# Editing a nanobody against ribosomal protein S19e

The surface this nanobody covers on 30S ribosomal protein S19e is largely helical, with acidic side chains lying among basic and nonpolar ones, and it extends to a stretch near the N-terminus.

Target sequence: MFKIMDNKVYGIPKATILKKLKRRGKWGGAHTSLNKLTSGIPKHLRGKAKDITKDLIREGLLLSKPTSYGLEVSLNPKRRKEIDEIIHEYLSKE

Starting binder: DVQLQESGGGLVQAGGSLRLSCAASGSTSSLRRAGWWRQAPGKEREFVARILNRRNTFLADSVKGRFTISIDSAENTLALQMNRLKPEDTAVYYCFAEFRNSYWGQGTQVTVSS

A model of the two together, with the target as the first chain:
Amino acid sequence: MFKIMDNKVYGIPKATILKKLKRRGKWGGAHTSLNKLTSGIPKHLRGKAKDITKDLIREGLLLSKPTSYGLEVSLNPKRRKEIDEIIHEYLSKE
Amino acid sequence: DVQLQESGGGLVQAGGSLRLSCAASGSTSSLRRAGWWRQAPGKEREFVARILNRRNTFLADSVKGRFTISIDSAENTLALQMNRLKPEDTAVYYCFAEFRNSYWGQGTQVTVSS
């Protein structure tokens, strides 16, 4: 059973991860490390951000590449429309 | 805070249909970003469907063509219409909604017998 989660722990860190990858041009074969992704997230939420990254991979929004230095990720170009909508919905101000 | 309450789960034979509902209540709880995850025993949770901006829908590949997600703004409810159900759809279905915070219901059991 899922417990209640606030938007700062799940939705905003999810969109922030996607936006960081998008700003850095990390699509398809252009991977980056998980540690670089979490640097802009508050320390107490970085464990949650890693869990959220796992969910994003399971949803197919991120691609993953194991390396000798750890896991790297990129945006799935086949899911651009959904990724853009998530970023817009959670991080746009009106 | 917002409260989410699922309903509509139950036992159904393969090929059948169910409609899940999720009622949102609480202070400023107009649904805009909402969806469904599911979890079968012994498995990790699985994304099912989400709706963003009350209109843009995204479904997992495993349910495309069989499930439909919608919001009834007048009733402030989220719905999941599940058609052509398979035993593999057996799970606890959780609704979620995201406002400033993320909220989850307690889940409703769907069991699809062969």

Numbering runs sequentially along each chain, without an antibody scheme. All structures and binding effects here are inferred by computation, not observed in experiments. Each step edits the parent, meaning the best binder so far.

## Step 1: E98→W

Does E98→W reduce binding to the target?

Prediction: Yes, it reduces it.

In the parent, E98 of CDR3 rests against target Y90 and hydrogen-bonds to it. The variant has no reliable bound pose, which suggests that a bulky indole cannot stand in for the carboxylate. The parent stays.

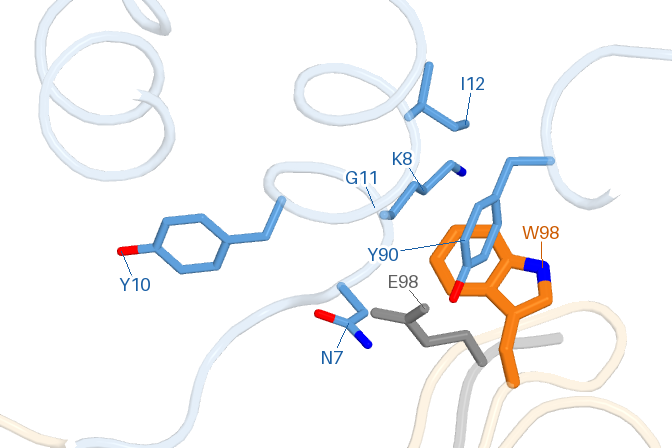
E98→W near target Y10, G11 and Y90, with the old side chain gray, the new one orange and target residues blue. Only one of the repeated predictions is pictured each time, with dashes for its possible hydrogen bonds; the description keeps to bonds found in a majority of the models.

## Step 2: L52→I, N53→E and N56→R

Do L52→I, N53→E and N56→R leave the binder's affinity intact?

Prediction: No, affinity drops sharply.

These CDR2 residues face an acidic helix. L52 lies against target E85 and I86, N53 grazes target E85 and E89, and N56 hydrogen-bonds to target E85. The variant cannot be placed with confidence. Its new glutamate may be repelled, but the edits cannot be judged separately.

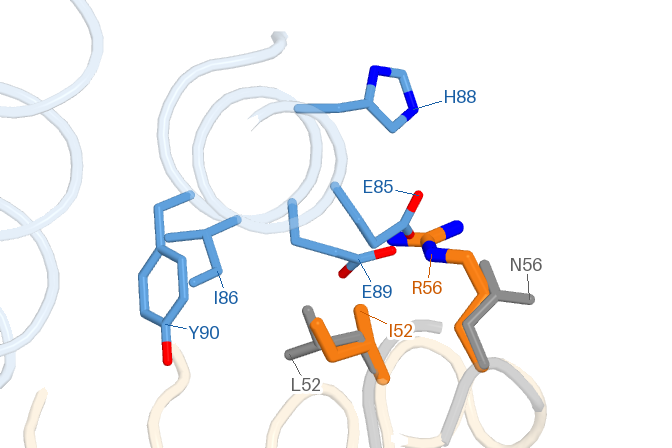
L52→I and N56→R laid onto the parent's pose, near target E85, I86 and E89.

## Step 3: L52→K

Does L52→K reduce the binder's affinity for the target?

Prediction: Yes, affinity seems to decrease greatly.

Lysine might look suited to an acidic helix, yet no dependable pose emerges. Leucine's nonpolar fit against target I86 and E85 probably matters more here than an added charge.

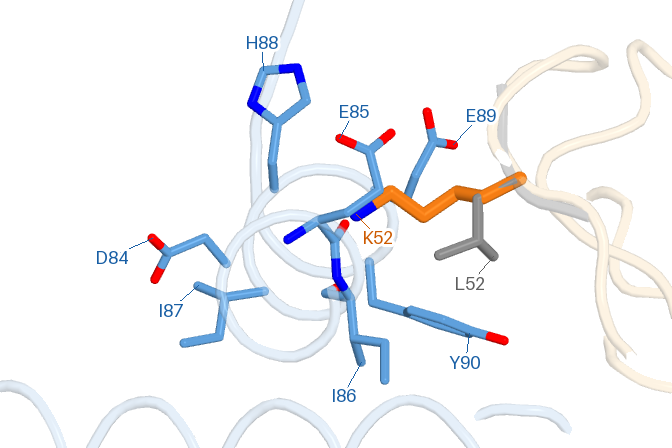
L52→K laid onto the parent's pose, near target E85, I86 and E89.

## Step 4: R32→H

What is the binding consequence of R32→H?

Prediction: Reduced binding.

R32 of CDR1 forms a salt bridge with target E89. Histidine is shorter and mostly neutral, so it probably cannot keep that pairing, and the variant's placement is uncertain.

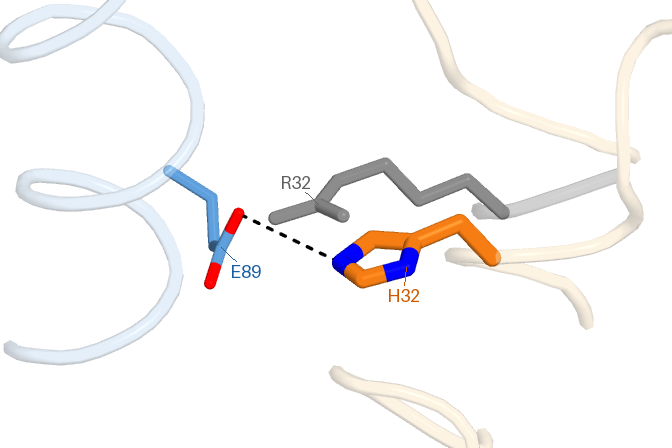
R32→H beside target E89.

## Step 5: R33→K, F58→K and N101→K

Are R33→K, F58→K and N101→K bad news for binding?

Prediction: Yes, binding suffers badly.

R33 of CDR1 pairs with target E89 and leans on target Y90. F58 of CDR2 covers target E82 and E85, while N101 of CDR3 has no lasting contact. The variant finds no convincing pose. Lysine may replace the flat guanidinium and phenyl groups poorly, though this step isolates neither edit.

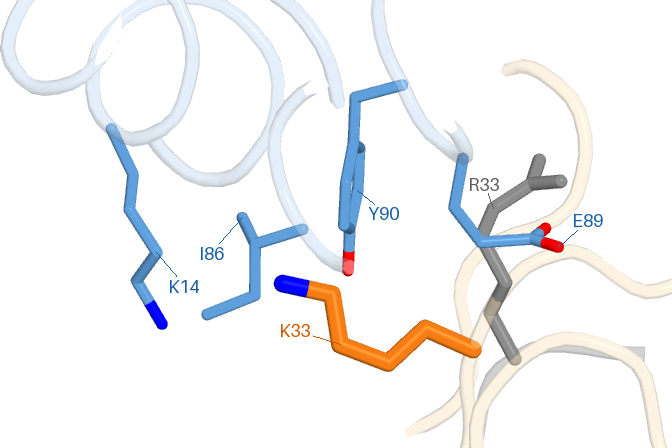
R33→K laid onto the parent's pose, near target E89 and Y90.

## Step 6: R32→N, F99→K and N101→S

Judge the variant with R32→N, F99→K and N101→S: does binding drop?

Prediction: Yes, it drops.

Of these binder residues, only R32 holds the target steadily, through target E89. Losing its charge is a plausible cause, but the variant's pose is unresolved and the CDR3 edits may contribute. The starting design is still the parent.

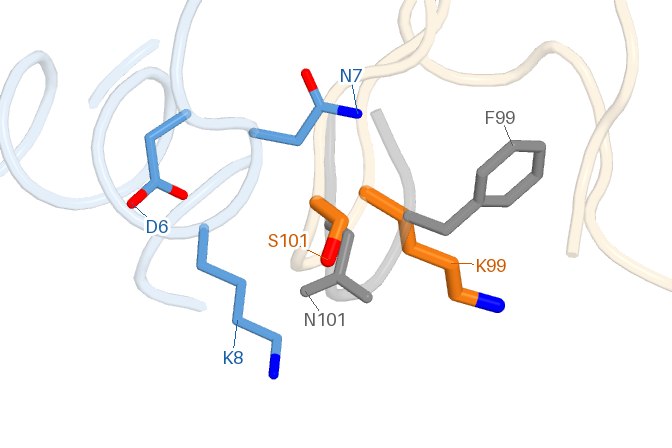
N101→S and F99→K near target D6, N7 and K8.

## Step 7: F58→Y

Does F58→Y reduce binding to the target?

Prediction: No, it increases it.

Tyrosine keeps the ring against target E82 and E85 and adds a hydrogen bond to E85. Elsewhere, binder S102 gains a hydrogen bond to the backbone of target Y10. The hydroxyl seems to suit this acidic surface at no cost in packing. Y58 is carried forward.

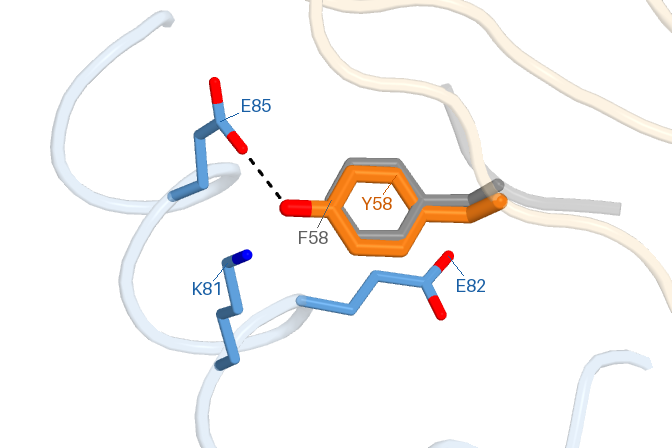
F58→Y beside target K81, E82 and E85.

## Step 8: S30→V, R100→T and S102→T

Do S30→V, R100→T and S102→T leave the binder's affinity intact?

Prediction: No, affinity actually increases.

In CDR3, T102 keeps serine's hydrogen bonds to the backbone of target K8 and Y10 and now also presses against Y10, plausibly through its extra methyl. Binder E98 gains contact with target V9. Binder position 30 has no steady contact before or after, and position 100 only skims the target. No edit can be credited alone, and all three join the parent.

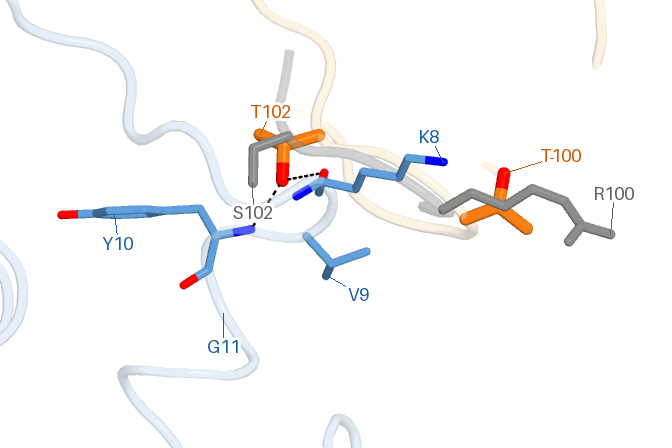
S102→T and R100→T near target K8, V9 and Y10.

## Step 9: R50→Y, L52→F and F99→V

Do R50→Y, L52→F and F99→V reduce the binder's affinity?

Prediction: Yes, affinity seems to fall steeply.

R50 of CDR2 forms salt bridges with target E59 and E82, despite lying near the like-charged target K14. Binder F99 merely brushes target V9. With no trustworthy pose for the variant, the cause is open: tyrosine cannot make those bridges, and phenylalanine may crowd leucine's place on target I86.

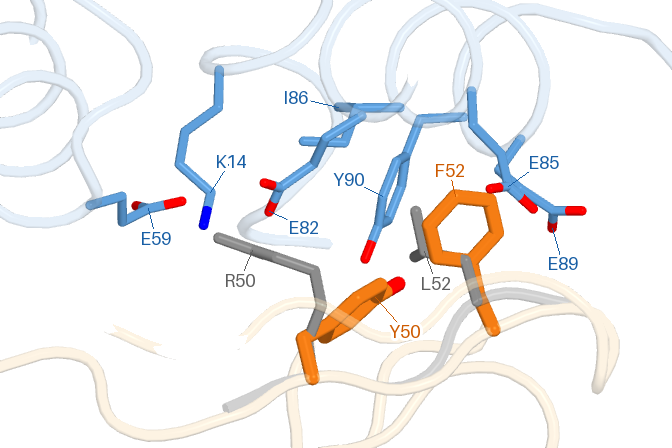
R50→Y and L52→F laid onto the parent's pose, near target K14, E59, E82 and I86.

## Step 10: T102→Y

What is the binding consequence of T102→Y?

Prediction: Greatly reduced binding.

Tyrosine still touches target Y10, but threonine's hydrogen bonds to the target backbone vanish and the binder shifts. Binder E98 loses its hold on target V9 and Y10, and framework D61 loses its salt bridge to target R79. The ring is probably too large to let the backbones meet.

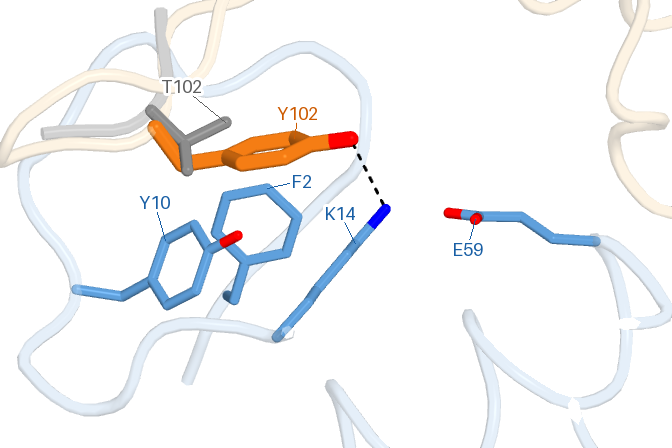
T102→Y near target F2, Y10 and K14, with the parent laid onto the new pose.

## Step 11: R33→K

Is R33→K on its own bad news for binding?

Prediction: Yes, binding suffers severely.

Lysine stays against target Y90 but loses the salt bridge and packing with target E89. CDR3 also gives up contacts with target K8, V9 and Y10, although framework Y94 gains one with target F2. Charge alone seems insufficient without arginine's reach and broad tip.

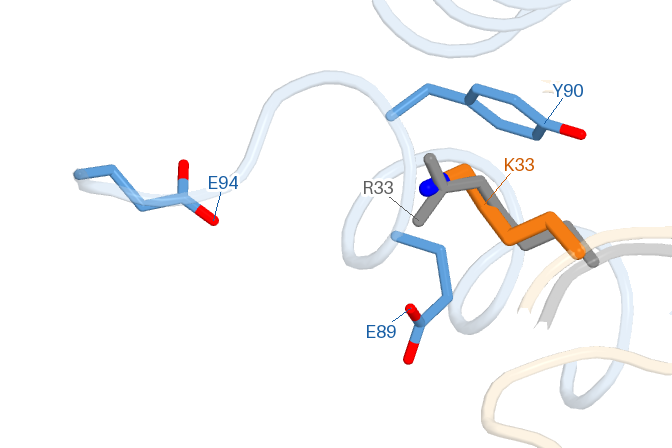
R33→K beside target E89, Y90 and E94.

## Step 12: E98→N

Judge the E98→N variant: does binding drop?

Prediction: Yes, it drops a long way.

In this parent, E98 nestles against target V9 and Y90 and hydrogen-bonds to Y90 and to the backbone of target Y10 and G11. Asparagine yields no settled pose. Shorter and neutral, it probably cannot span these partners. Together with step 1, this suggests a site closely matched to glutamate.

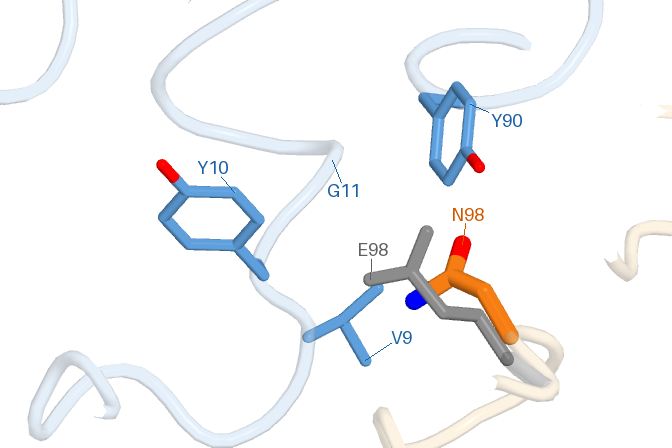
E98→N laid onto the parent's pose, near target V9, Y10, G11 and Y90.

## Step 13: Y58→V

Does Y58→V reduce binding to the target?

Prediction: Yes, it reduces it greatly.

The contacts with target E82 and E85 disappear, and valine only grazes target R79. The binder moves, and its R33 leaves target E89 and Y90 for target E59 and E82, close to the positive target K14. The ring appears to help fix the binder's orientation.

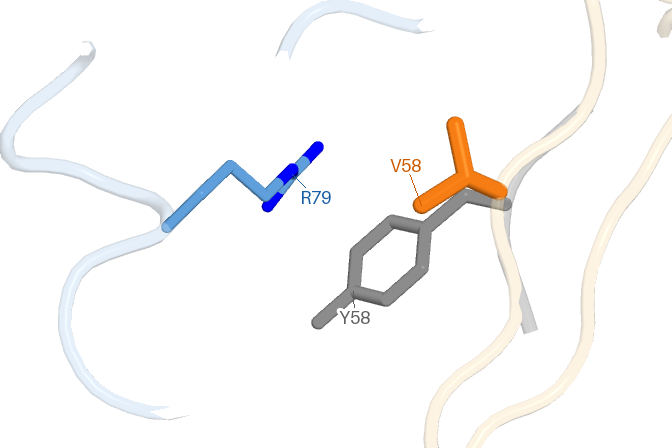
Y58→V near target R79, with the parent laid onto the new pose.

## Step 14: Y58→N

Does Y58→N leave the binder's affinity intact?

Prediction: No, affinity drops sharply.

In a shifted pose, asparagine hydrogen-bonds to target R79 and the backbone of target E59, and binder E98 pairs with target K14. However, binder L52, D61 and E98 lose contacts with target E85, R79 and V9, respectively. The new polar bonds apparently cannot replace the fit around the ring.

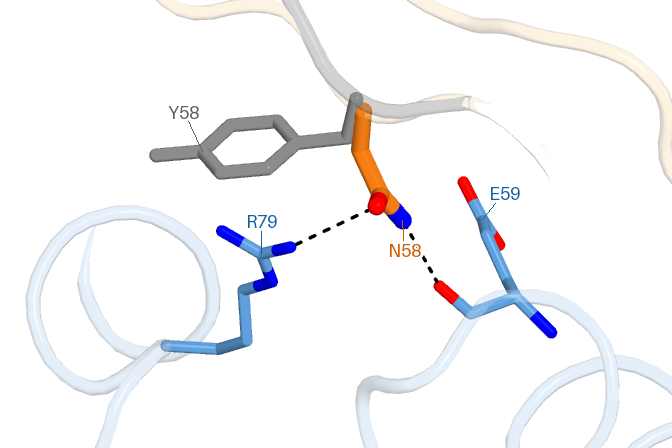
Y58→N near target E59 and R79, with the parent laid onto the new pose.

## Step 15: N53→Q

Does N53→Q reduce the binder's affinity for the target?

Prediction: Yes, affinity seems to decrease.

Asparagine hardly reaches target E85 and E89, whereas the longer glutamine hydrogen-bonds to E89. Binder R50 and Y94 also gain packing, on target I86 and F2, respectively. These contacts do not explain the decline. The parent from step 8 stays.

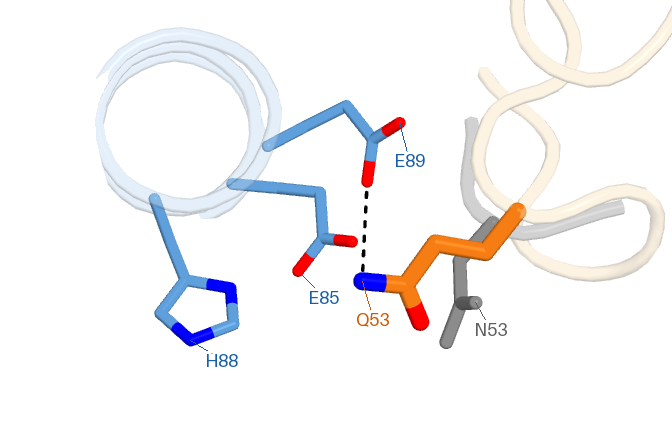
N53→Q beside target E85, H88 and E89.

## Step 16: N101→A

What is the binding consequence of N101→A?

Prediction: Enhanced binding.

Both the old and new residues lie against target K8, so the contacts offer no clear reason. Alanine may spare the cost of partly burying a polar amide. A101 is carried forward.

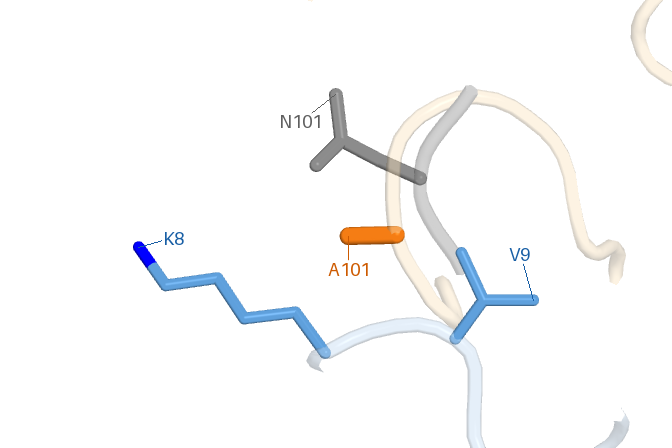
N101→A beside target K8 and V9.

## Step 17: L52→Q

Is L52→Q bad news for binding?

Prediction: Yes, binding suffers badly.

Leucine sits on target E85 and I86, while the glutamine variant cannot be positioned reliably. As with lysine in step 3, a polar tip seems ill suited to covering isoleucine. The edit is dropped.

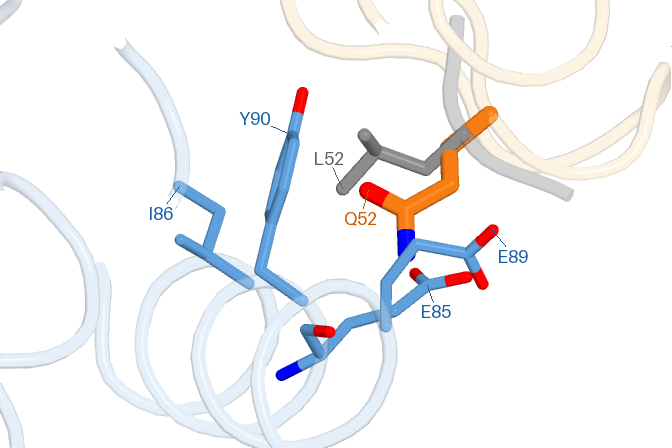
L52→Q laid onto the parent's pose, near target E85, I86 and Y90.

## Step 18: R32→K

Judge the R32→K variant: does binding drop?

Prediction: Yes, it drops.

The salt bridge to target E89 fades to a glancing contact, and binder A101 loses its packing on target K8. Like histidine, lysine may lack the reach and geometry of arginine. The parent stays.

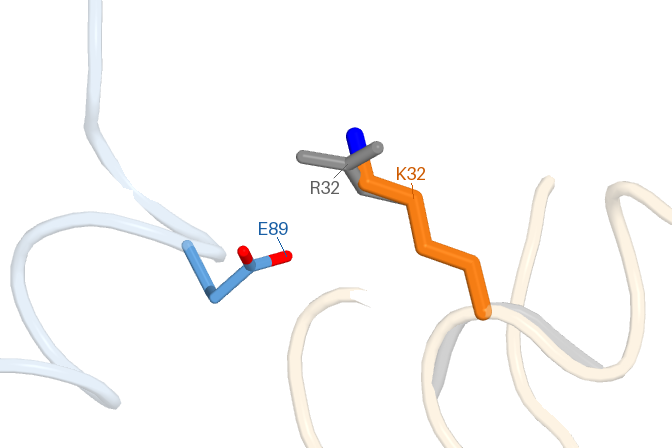
R32→K beside target E89.

## What this target wants from a binder

The best design comes from step 16 and carries S30→V, F58→Y, R100→T, N101→A and S102→T. It is predicted to bind far better than the starting design.

Final binder: DVQLQESGGGLVQAGGSLRLSCAASGSTSVLRRAGWWRQAPGKEREFVARILNRRNTYLADSVKGRFTISIDSAENTLALQMNRLKPEDTAVYYCFAEFTATYWGQGTQVTVSS

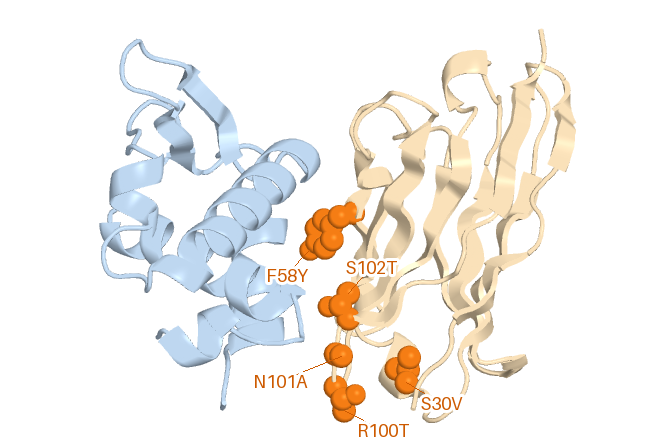
The final complex, with the target pale blue, the binder pale orange and side chains that differ from the start as orange spheres.

The predictions favor arginine at binder positions 32 and 33, facing target E89. In CDR2 they favor nonpolar L52 over target I86, and Y58, whose ring and hydroxyl meet target E82 and E85. The best design also keeps R50 and N56, which are edited only alongside other residues, and the untested framework contacts of W37, E44, R45, F47 and D61.

In CDR3, the predictions favor E98 linking target Y90 to the target backbone at Y10 and G11, alanine at 101, and a small hydroxyl-bearing residue such as threonine at 102.

They weigh against lysine in place of R32 or R33, polar side chains at binder position 52, loss of the ring at 58, and bulky rings at 98 or 102. An added hydrogen bond, as with Q53, does not by itself ensure better predicted binding.